Q: What is the starting design, and how does it sit?

A: It is an antibody Fv against a DUF3718 domain-containing protein from Thalassotalea.

Target: MKNIIISASIIVLSLTFAPQSNASSIAQSLCEFVNVDNKVRLRSFLKANKLKVRNVFNSTSCNGQNLLEFAAQRNATETGTMIIRKLSKTIVKNNLAVLSSTSLSSVAEQRVNG

Starting design: VH: QVKLVESGGGVVQPGRSLRLSCEASGFTIKDHFIHWVRQAPGKGLEWVAVINGNGEFEYYADSVKGRFTISRDNSKNTVFMQMDSLRAEDTAVYYCHRRFFSGNGIIAYWGQGTLVTVSS VL: DIQMTQSPSTLSASVGDRVTITCRASQFIYGNLAWYQQKPGKAPKLLIYKNDKLASGVPSRFSGSGSETHFTLTISSLQPDDVATYYCQELYNFPHTFGQGTKVEIK

Computed backbone of the complex, before any changes:
Amino acid sequence: MKNIIISASIIVLSLTFAPQSNASSIAQSLCEFVNVDNKVRLRSFLKANKLKVRNVFNSTSCNGQNLLEFAAQRNATETGTMIIRKLSKTIVKNNLAVLSSTSLSSVAEQRVNG
Amino acid sequence: QVKLVESGGGVVQPGRSLRLSCEASGFTIKDHFIHWVRQAPGKGLEWVAVINGNGEFEYYADSVKGRFTISRDNSKNTVFMQMDSLRAEDTAVYYCHRRFFSGNGIIAYWGQGTLVTVSS
Amino acid sequence: DIQMTQSPSTLSASVGDRVTITCRASQFIYGNLAWYQQKPGKAPKLLIYKNDKLASGVPSRFSGSGSETHFTLTISSLQPDDVATYYCQELYNFPHTFGQGTKVEIK
């Protein structure tokens, strides 16, 4: 059953950006997959749309936060780990303050060191 | 049992140096951030510095930047803080501190603290 | 740096009273806030993390709430064991700044 129309709950402000392009739609989907911590759907979505997290990170905002900040807020261990491993060391390093106090602390540490 | 034990505090004159140690037991510090937090007598808590697991990331509060150096020796399971050019306002109990996320929540560990007194 | 402003600085209440301590951040911290309890001569103890989540082993009379820049710690029924100084701390940016503290006393 597709009652995960959680898409219905996130909606909100797309009115002003209706013809803006797929960027808003992509960001909404990424935010939702992190919100529910669904790694399988995130991976499938990225593949189906030929997207790399590194390439969409700067244009993705989730409730005013970047994707790492949102993953930390949601304690999204599965999707957050996947995202951290695909982002540059510099991006992860710039978010260590918020990541260091979450379930993502160890994987963020490993990414920055490796 | 997880423990953090600070040592190296004492009484020194302004301009002198001290080196604090924080020895961990019950876990290995290799993959963890370790923080220093201080508290002047009768005052509030002040965050001082952090170091990451391999020591290549460090961050300092502005009040100590350039004078304090945090470091680690993972073979001794110990974090150090070298405190140079000490000033009267550095007088405080110094705690080492770690946060750990266990899946269900964050557990915070603190040492007992070590007193540094900087006075003439 | 993010400034964290606590109020009041001192609070006296009777056993059984509801106690509220506030903490204001100088910018949005997106719920990245912790509350600590510190008794004289002891290291701080974590009470609340991520704004409203109770740390392990902390009595349910403690709760955290708030959003954006305004946060509160509530003790629903003050007990003698709750006499302590309380600190908020933001965990959003380095340095992880503490509030100035609130000393809670019993009348």
């Amino acid at each position: 059953m597709k009652n995960i129309i959680i898409s219905a709950s996130i909606i909100v402000l797309s009115l002003t950006f209706a013809p803006q392009s797929n960027a808003s739609s992509i960001a909404q989907s990424l935010c939702e997959f992190v919100n529910v911590d669904n790694k399988v759907r995130l991976r499938s979505f990225l593949k189906a749309n030929k997207l790399k997290v590194r390439n969409v990170f700067n244009s993705t905002s989730c409730n005013g936060q970047n994707l790492l900040e949102f993953a930390a807020q949601r304690n999204a261990t599965e999707t957050g780990t996947m995202i951290i491993r695909k982002l540059s060391k510099t991006i992860v390093k710039n978010n260590l303050a918020v990541l260091s106090s979450t379930s993502l602390s160890s994987v963020a540490e490993q990414r920055v060191n490796g | 049992q997880v423990k953090l034990v600070e040592s190296g505090g004492g009484v020194v004159q302004p301009g002198r140096s001290l080196r604090l140690s924080c020895e961990a037991s019950g876990f290995t510090i290799k993959d963890h951030f370790i923080h220093w937090v201080r508290q002047a007598p009768g005052k509030g808590l002040e965050w001082v510095a952090v170091i990451n697991g391999n020591g290549e990331f460090e961050y300092y509060a502005d009040s100590v930047k350039g004078r304090f150096t945090i470091s680690r020796d993972n073979s001794k399971n110990t974090v150090f803080m070298q405190m140079d050019s000490l000033r009267a306002e550095d007088t405080a109990v110094y705690y080492c501190h770690r946060r750990f996320f266990s899946g269900n929540g964050i557990i915070a560990y603190w040492g007992q603290g070590t007193l540094v007194t900087v006075s003439s | 740096d993010i400034q964290m402003t606590q109020s009041p600085s001192t609070l006296s209440a009777s056993v059984g009273d509801r106690v509220t301590i506030t903490c204001r951040a100088s910018q949005f911290i997106y719920g990245n806030l912790a509350w600590y309890q510190q008794k004289p001569g002891k290291a701080p103890k974590l009470l609340i993390y991520k704004n409203d989540k109770l740390a392990s082993g902390v009595p349910s009379r403690f709760s955290g709430s708030g959003s954006e820049t305004h946060f509160t710690l509530t003790i629903s029924s003050l007990q003698p064991d709750d006499v302590a100084t309380y600190y908020c701390q933001e965990l959003y940016n380095f340095p992880h700044t503490f509030g100035q503290g609130t000393k809670v006393e019993i009348k």

Numbering is sequential along each chain. All structures and outcomes here are computed, and none is measured experimentally. The heavy chain lies along target K93 to N113, while the light chain meets target G64 to A72 and L96 to S101. Each design modifies the parent, the best so far.

Q: Heavy-chain F33 rests against target L96 and S100, and light-chain N93 grazes target A97. Are F33A and N93Y predicted to tighten binding?

A: No, predicted binding is far weaker, with no reliable pose. Alanine may leave a gap or tyrosine may crowd the interface.

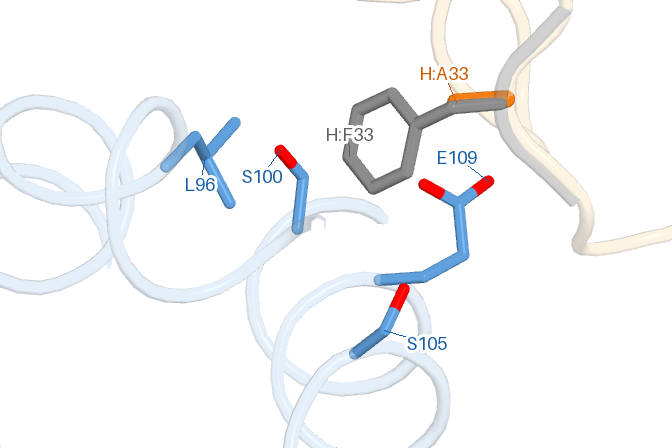
Heavy-chain F33A overlaid on the parent's pose near target L96 and S100, with the old side chain gray, the new orange and target residues blue. Each close-up shows one of several predicted models, with close polar atoms joined by dashes; the text counts only contacts that most of the models share.

Q: Heavy-chain D31 brushes target E109, and light-chain F94 lies against target L96 and A97. How does D31Y with F94I rank?

A: Far below the parent in predicted binding, and its placement is uncertain. Isoleucine may cover that nonpolar patch poorly, though D31Y could also be responsible.

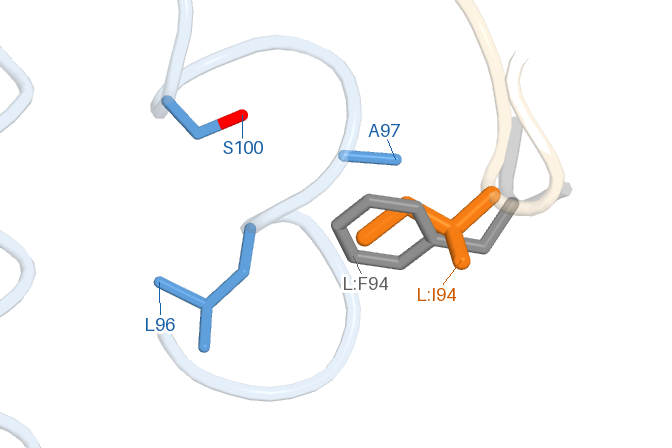
Light-chain F94I overlaid on the parent's pose near target L96 and A97.

Q: Heavy-chain F33 and F57 both contact target L96, and F57 also meets target K93. Would F33V with F57D strengthen modelled binding?

A: No, it is predicted to weaken greatly, leaving no dependable pose. Aspartate could in principle pair with lysine, but losing both rings probably uncovers the leucine.

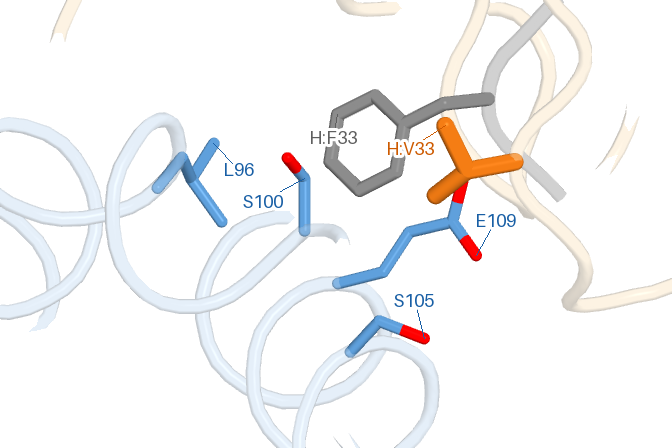
Heavy-chain F33V near target L96 and S100.

Q: Would heavy-chain F33I alone, at that contact with target L96 and S100, be expected to raise or lower binding?

A: It is predicted to lower it, and the pose is unresolved. Isoleucine is also hydrophobic, so the ring's size and flat shape seem to matter.

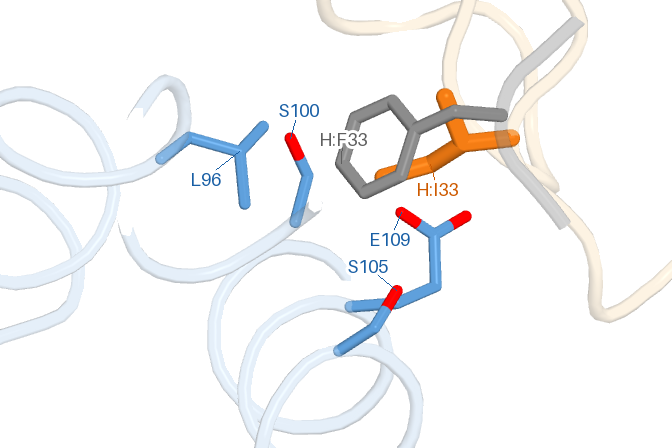
Heavy-chain F33I near target L96 and S100.

Q: Does heavy-chain F33P, replacing the same ring, push predicted affinity up or down?

A: Sharply down in the prediction, without a settled pose. Proline lacks the ring's reach and may also distort the backbone.

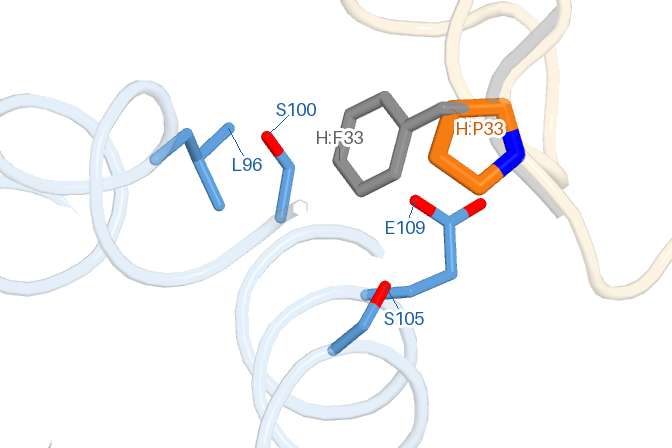
Heavy-chain F33P overlaid on the parent's pose near target L96 and S100.

Q: Light-chain Y30 hydrogen-bonds to the backbone of target G64 and leans on G64 and Q65. Is Y30G predicted to bind more tightly?

A: No, modelled binding is much weaker and the placement unreliable. Glycine offers neither ring nor hydroxyl, so an anchor on this target loop is probably lost.

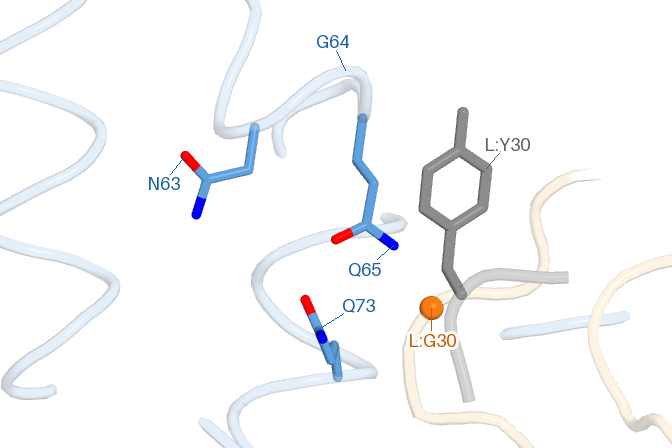
Light-chain Y30G near target G64 and Q65.

Q: Heavy-chain F33 covers target L96 and S100, and light-chain L91 meets target S101. Where does F33H with L91Q rank?

A: Far below the parent in predicted binding, with no trustworthy pose. Both substitutions add polarity where nonpolar packing may be needed, but their effects cannot be separated.

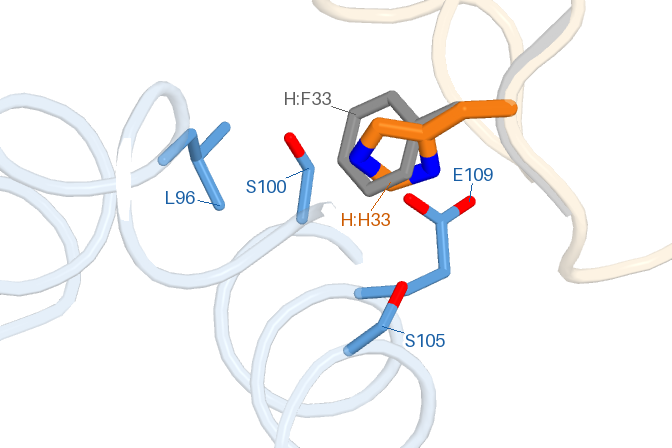
Heavy-chain F33H overlaid on the parent's pose near target L96 and S100.

Q: Light-chain Y92 hydrogen-bonds to target E69 and presses against E69 and V98. Would Y92F, with L91F at the target S101 contact, strengthen computed binding?

A: No, a large loss is predicted, and the pose is uncertain. Y92F removes the hydroxyl suited to the glutamate, while L91F may be too bulky.

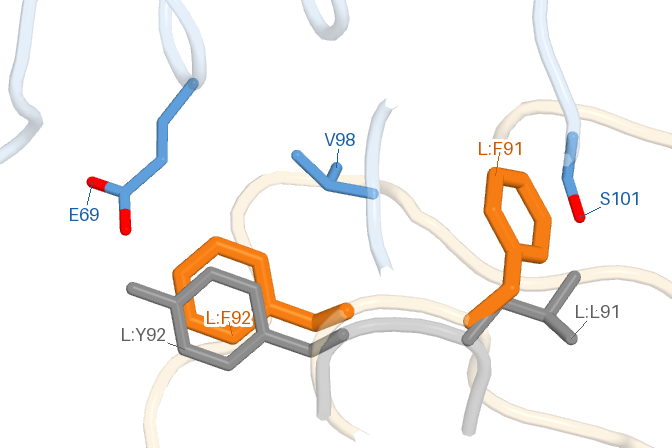
Light-chain Y92F and L91F near target E69, V98 and S101.

Q: Heavy-chain F101 lies against target N75, T102 and S103, and light-chain H96 hydrogen-bonds to the backbone of target A97. Would F101E with H96F be expected to raise or lower binding?

A: It is predicted to raise it, and this design becomes the parent. Heavy-chain E101 keeps the N75 contact and forms backbone-to-backbone hydrogen bonds with target S101 and S103. Light-chain F96 packs against target A97. Heavy-chain F33 also reaches target S105, and light-chain K50 gains packing and a hydrogen bond at target Q73. Glutamate may suit the polar loop and phenylalanine the nonpolar alanine, but neither is tested alone.

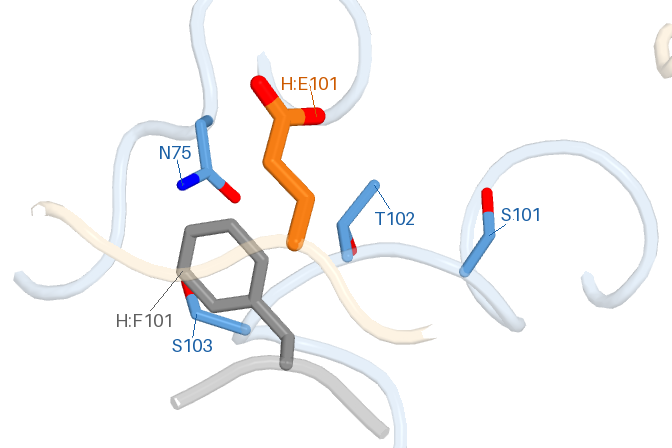
Heavy-chain F101E near target N75, S101, T102 and S103.

Q: Light-chain G31 only skims target Q73. Does G31T push modelled affinity up or down?

A: Up, by the prediction, so it joins the parent. Threonine still only skims Q73, so the contacts do not explain the gain. Replacing glycine might steady the loop carrying light-chain Y30.

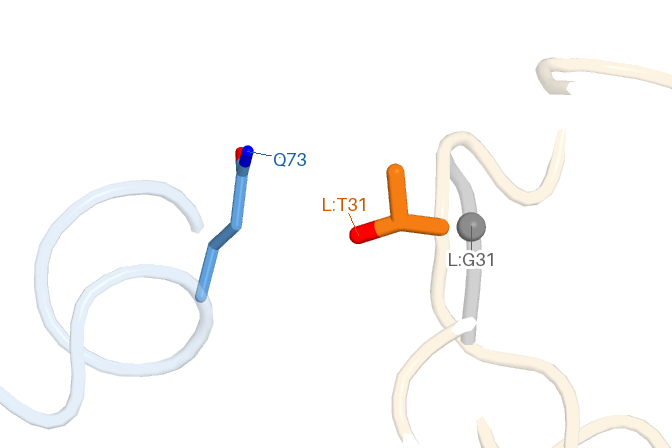
Light-chain G31T near target Q73.

Q: Light-chain Y30 and Y92 hydrogen-bond to target G64 and E69, respectively. Is Y30L with Y92V expected to bind more tightly?

A: No, computed binding is far weaker, with no clear placement. The smaller aliphatic side chains cannot make those bonds and probably pack less well.

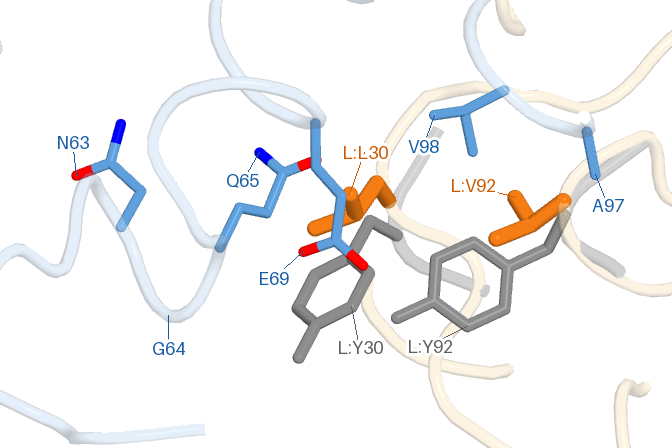
Light-chain Y30L and Y92V overlaid on the parent's pose near target G64, Q65, E69 and V98.

Q: Heavy-chain F33 now contacts target S100, S105 and E109, while light-chain L91 grazes target A97 and V98. How does F33L with L91T rank?

A: Far below the parent in predicted binding. Heavy-chain L33 keeps S100 and E109 but misses S105, and light-chain T91 makes only glancing contacts. Heavy-chain E101 loses its target N75 contact and S101 bond, and heavy-chain N52 its packing against target E109. New contacts with target S103 and N113 apparently do not compensate. The smaller side chains may let the interface shift.

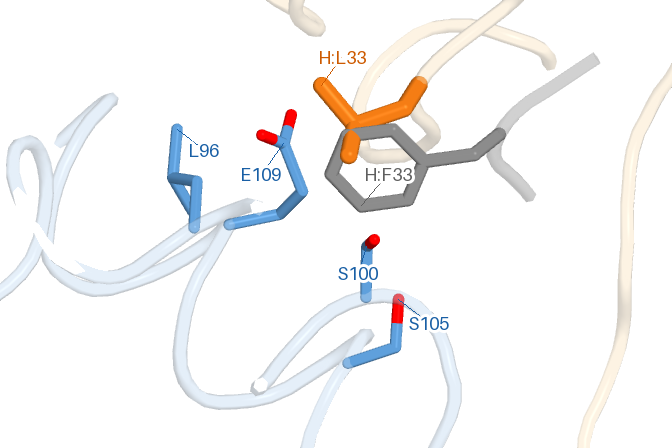
Heavy-chain F33L near target S100, S105 and E109.

Q: Light-chain N32 brushes target Q65 and V98, and light-chain Y92 still bonds to target E69. Would N32T with Y92H strengthen predicted binding?

A: No, it is expected to weaken greatly. Light-chain T32 grazes only V98, while H92 loses the bond and merely skims target E69, A97 and V98. Histidine may be too short, though N32T could contribute.

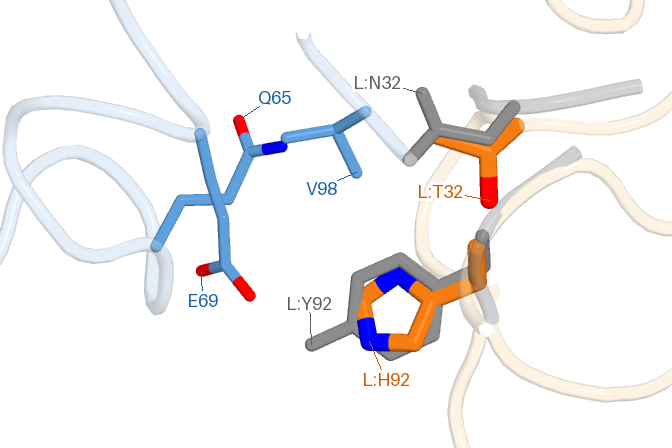
Light-chain Y92H and N32T near target Q65, E69 and V98.

Q: Heavy-chain R99 rests on target S101, and heavy-chain F100 on target S103. Would R99L with F100K be expected to raise or lower binding?

A: Raise it, according to the prediction, and both substitutions carry forward. Heavy-chain L99 keeps the S101 contact, K100 lightly touches target S101, T102, S105 and S106, and light-chain Y49 gains a hydrogen bond to S101. Flexible lysine may suit this hydroxyl-rich stretch, though the credit belongs to the pair.

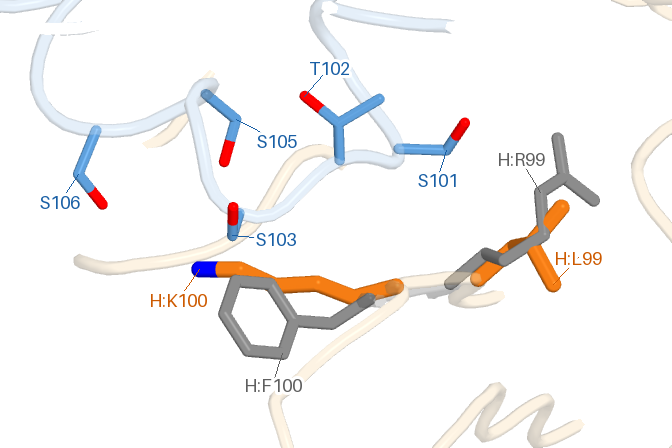
Heavy-chain F100K and R99L near target S101, T102, S103, S105 and S106.

Q: Heavy-chain N52 packs against and hydrogen-bonds to target E109, while heavy-chain I106 has no consistent target contact. Does N52S with I106L push computed affinity up or down?

A: Up, as modelled, making this the parent. Heavy-chain S52 keeps the bond and L106 grazes target S101. Heavy-chain N54 now packs against E109 and K100 against target T102, although heavy-chain L99 and light-chain Y49 lose their S101 contacts. The smaller serine may let its loop settle around the glutamate, but I106L could also help.

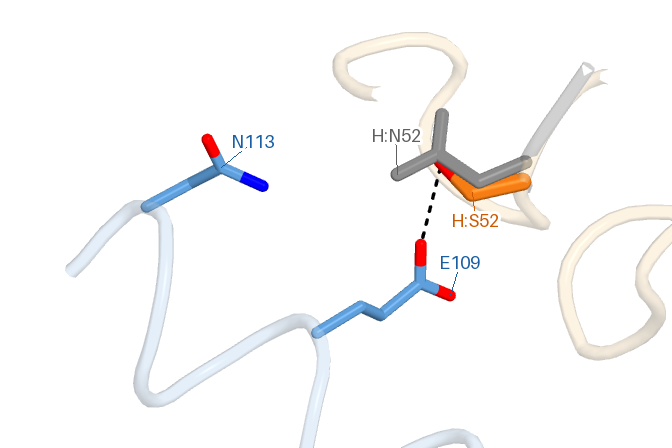
Heavy-chain N52S near target E109 and N113.

Q: Light-chain L91 skims target A97 and V98, and light-chain F94 sits against A97. Is L91R with F94N expected to bind more tightly?

A: No, predicted binding is far weaker, with no reliable pose. Charged and polar side chains probably suit this nonpolar patch poorly.

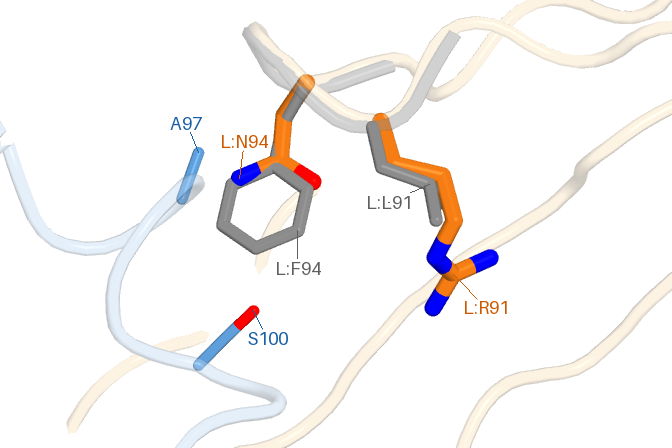
Light-chain F94N and L91R overlaid on the parent's pose near target A97 and S100.

Q: Which design is best overall?

A: The one combining heavy-chain N52S, R99L, F100K, F101E and I106L with light-chain G31T and H96F. Its interface is confidently modelled, and its predicted binding far exceeds the starting design's.

Final design: VH: QVKLVESGGGVVQPGRSLRLSCEASGFTIKDHFIHWVRQAPGKGLEWVAVISGNGEFEYYADSVKGRFTISRDNSKNTVFMQMDSLRAEDTAVYYCHRLKESGNGLIAYWGQGTLVTVSS VL: DIQMTQSPSTLSASVGDRVTITCRASQFIYTNLAWYQQKPGKAPKLLIYKNDKLASGVPSRFSGSGSETHFTLTISSLQPDDVATYYCQELYNFPFTFGQGTKVEIK

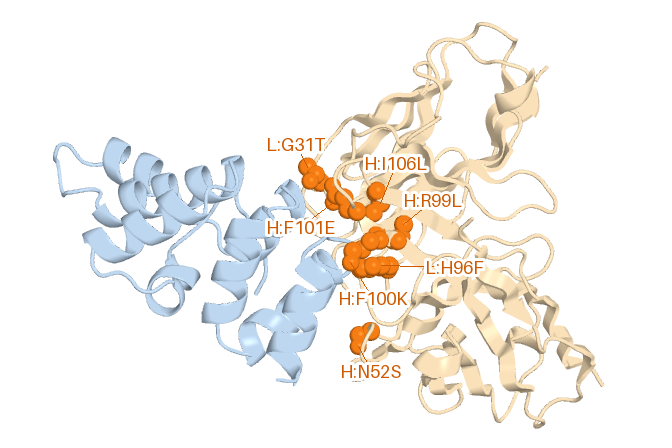
The whole final complex, with the target pale blue, the binder pale orange and side chains that differ from the start as orange spheres.

Q: What does this target want from a binder?

A: The predictions favor aromatic cover for target L96 and A97, from heavy-chain F33 and F57 and light-chain F94 and F96. They favor light-chain tyrosines at 30 and 92, which both pack and hydrogen-bond at target G64 and E69. Light-chain K50 bonds to the backbone of target A72 and Q73, and threonine is preferred to glycine at light-chain 31.

Polar partners appear to suit the rest. Heavy-chain S52 and the backbone of G53 and N54 hold target E109, while heavy-chain K100 bonds to target S105 and the backbone of E101 to target S101.

The predictions argue most directly against replacing heavy-chain F33 or stripping away the light-chain Y30 side chain. Designs altering heavy-chain F57 or light-chain L91, Y92 or F94 also lose predicted binding, though always alongside another substitution.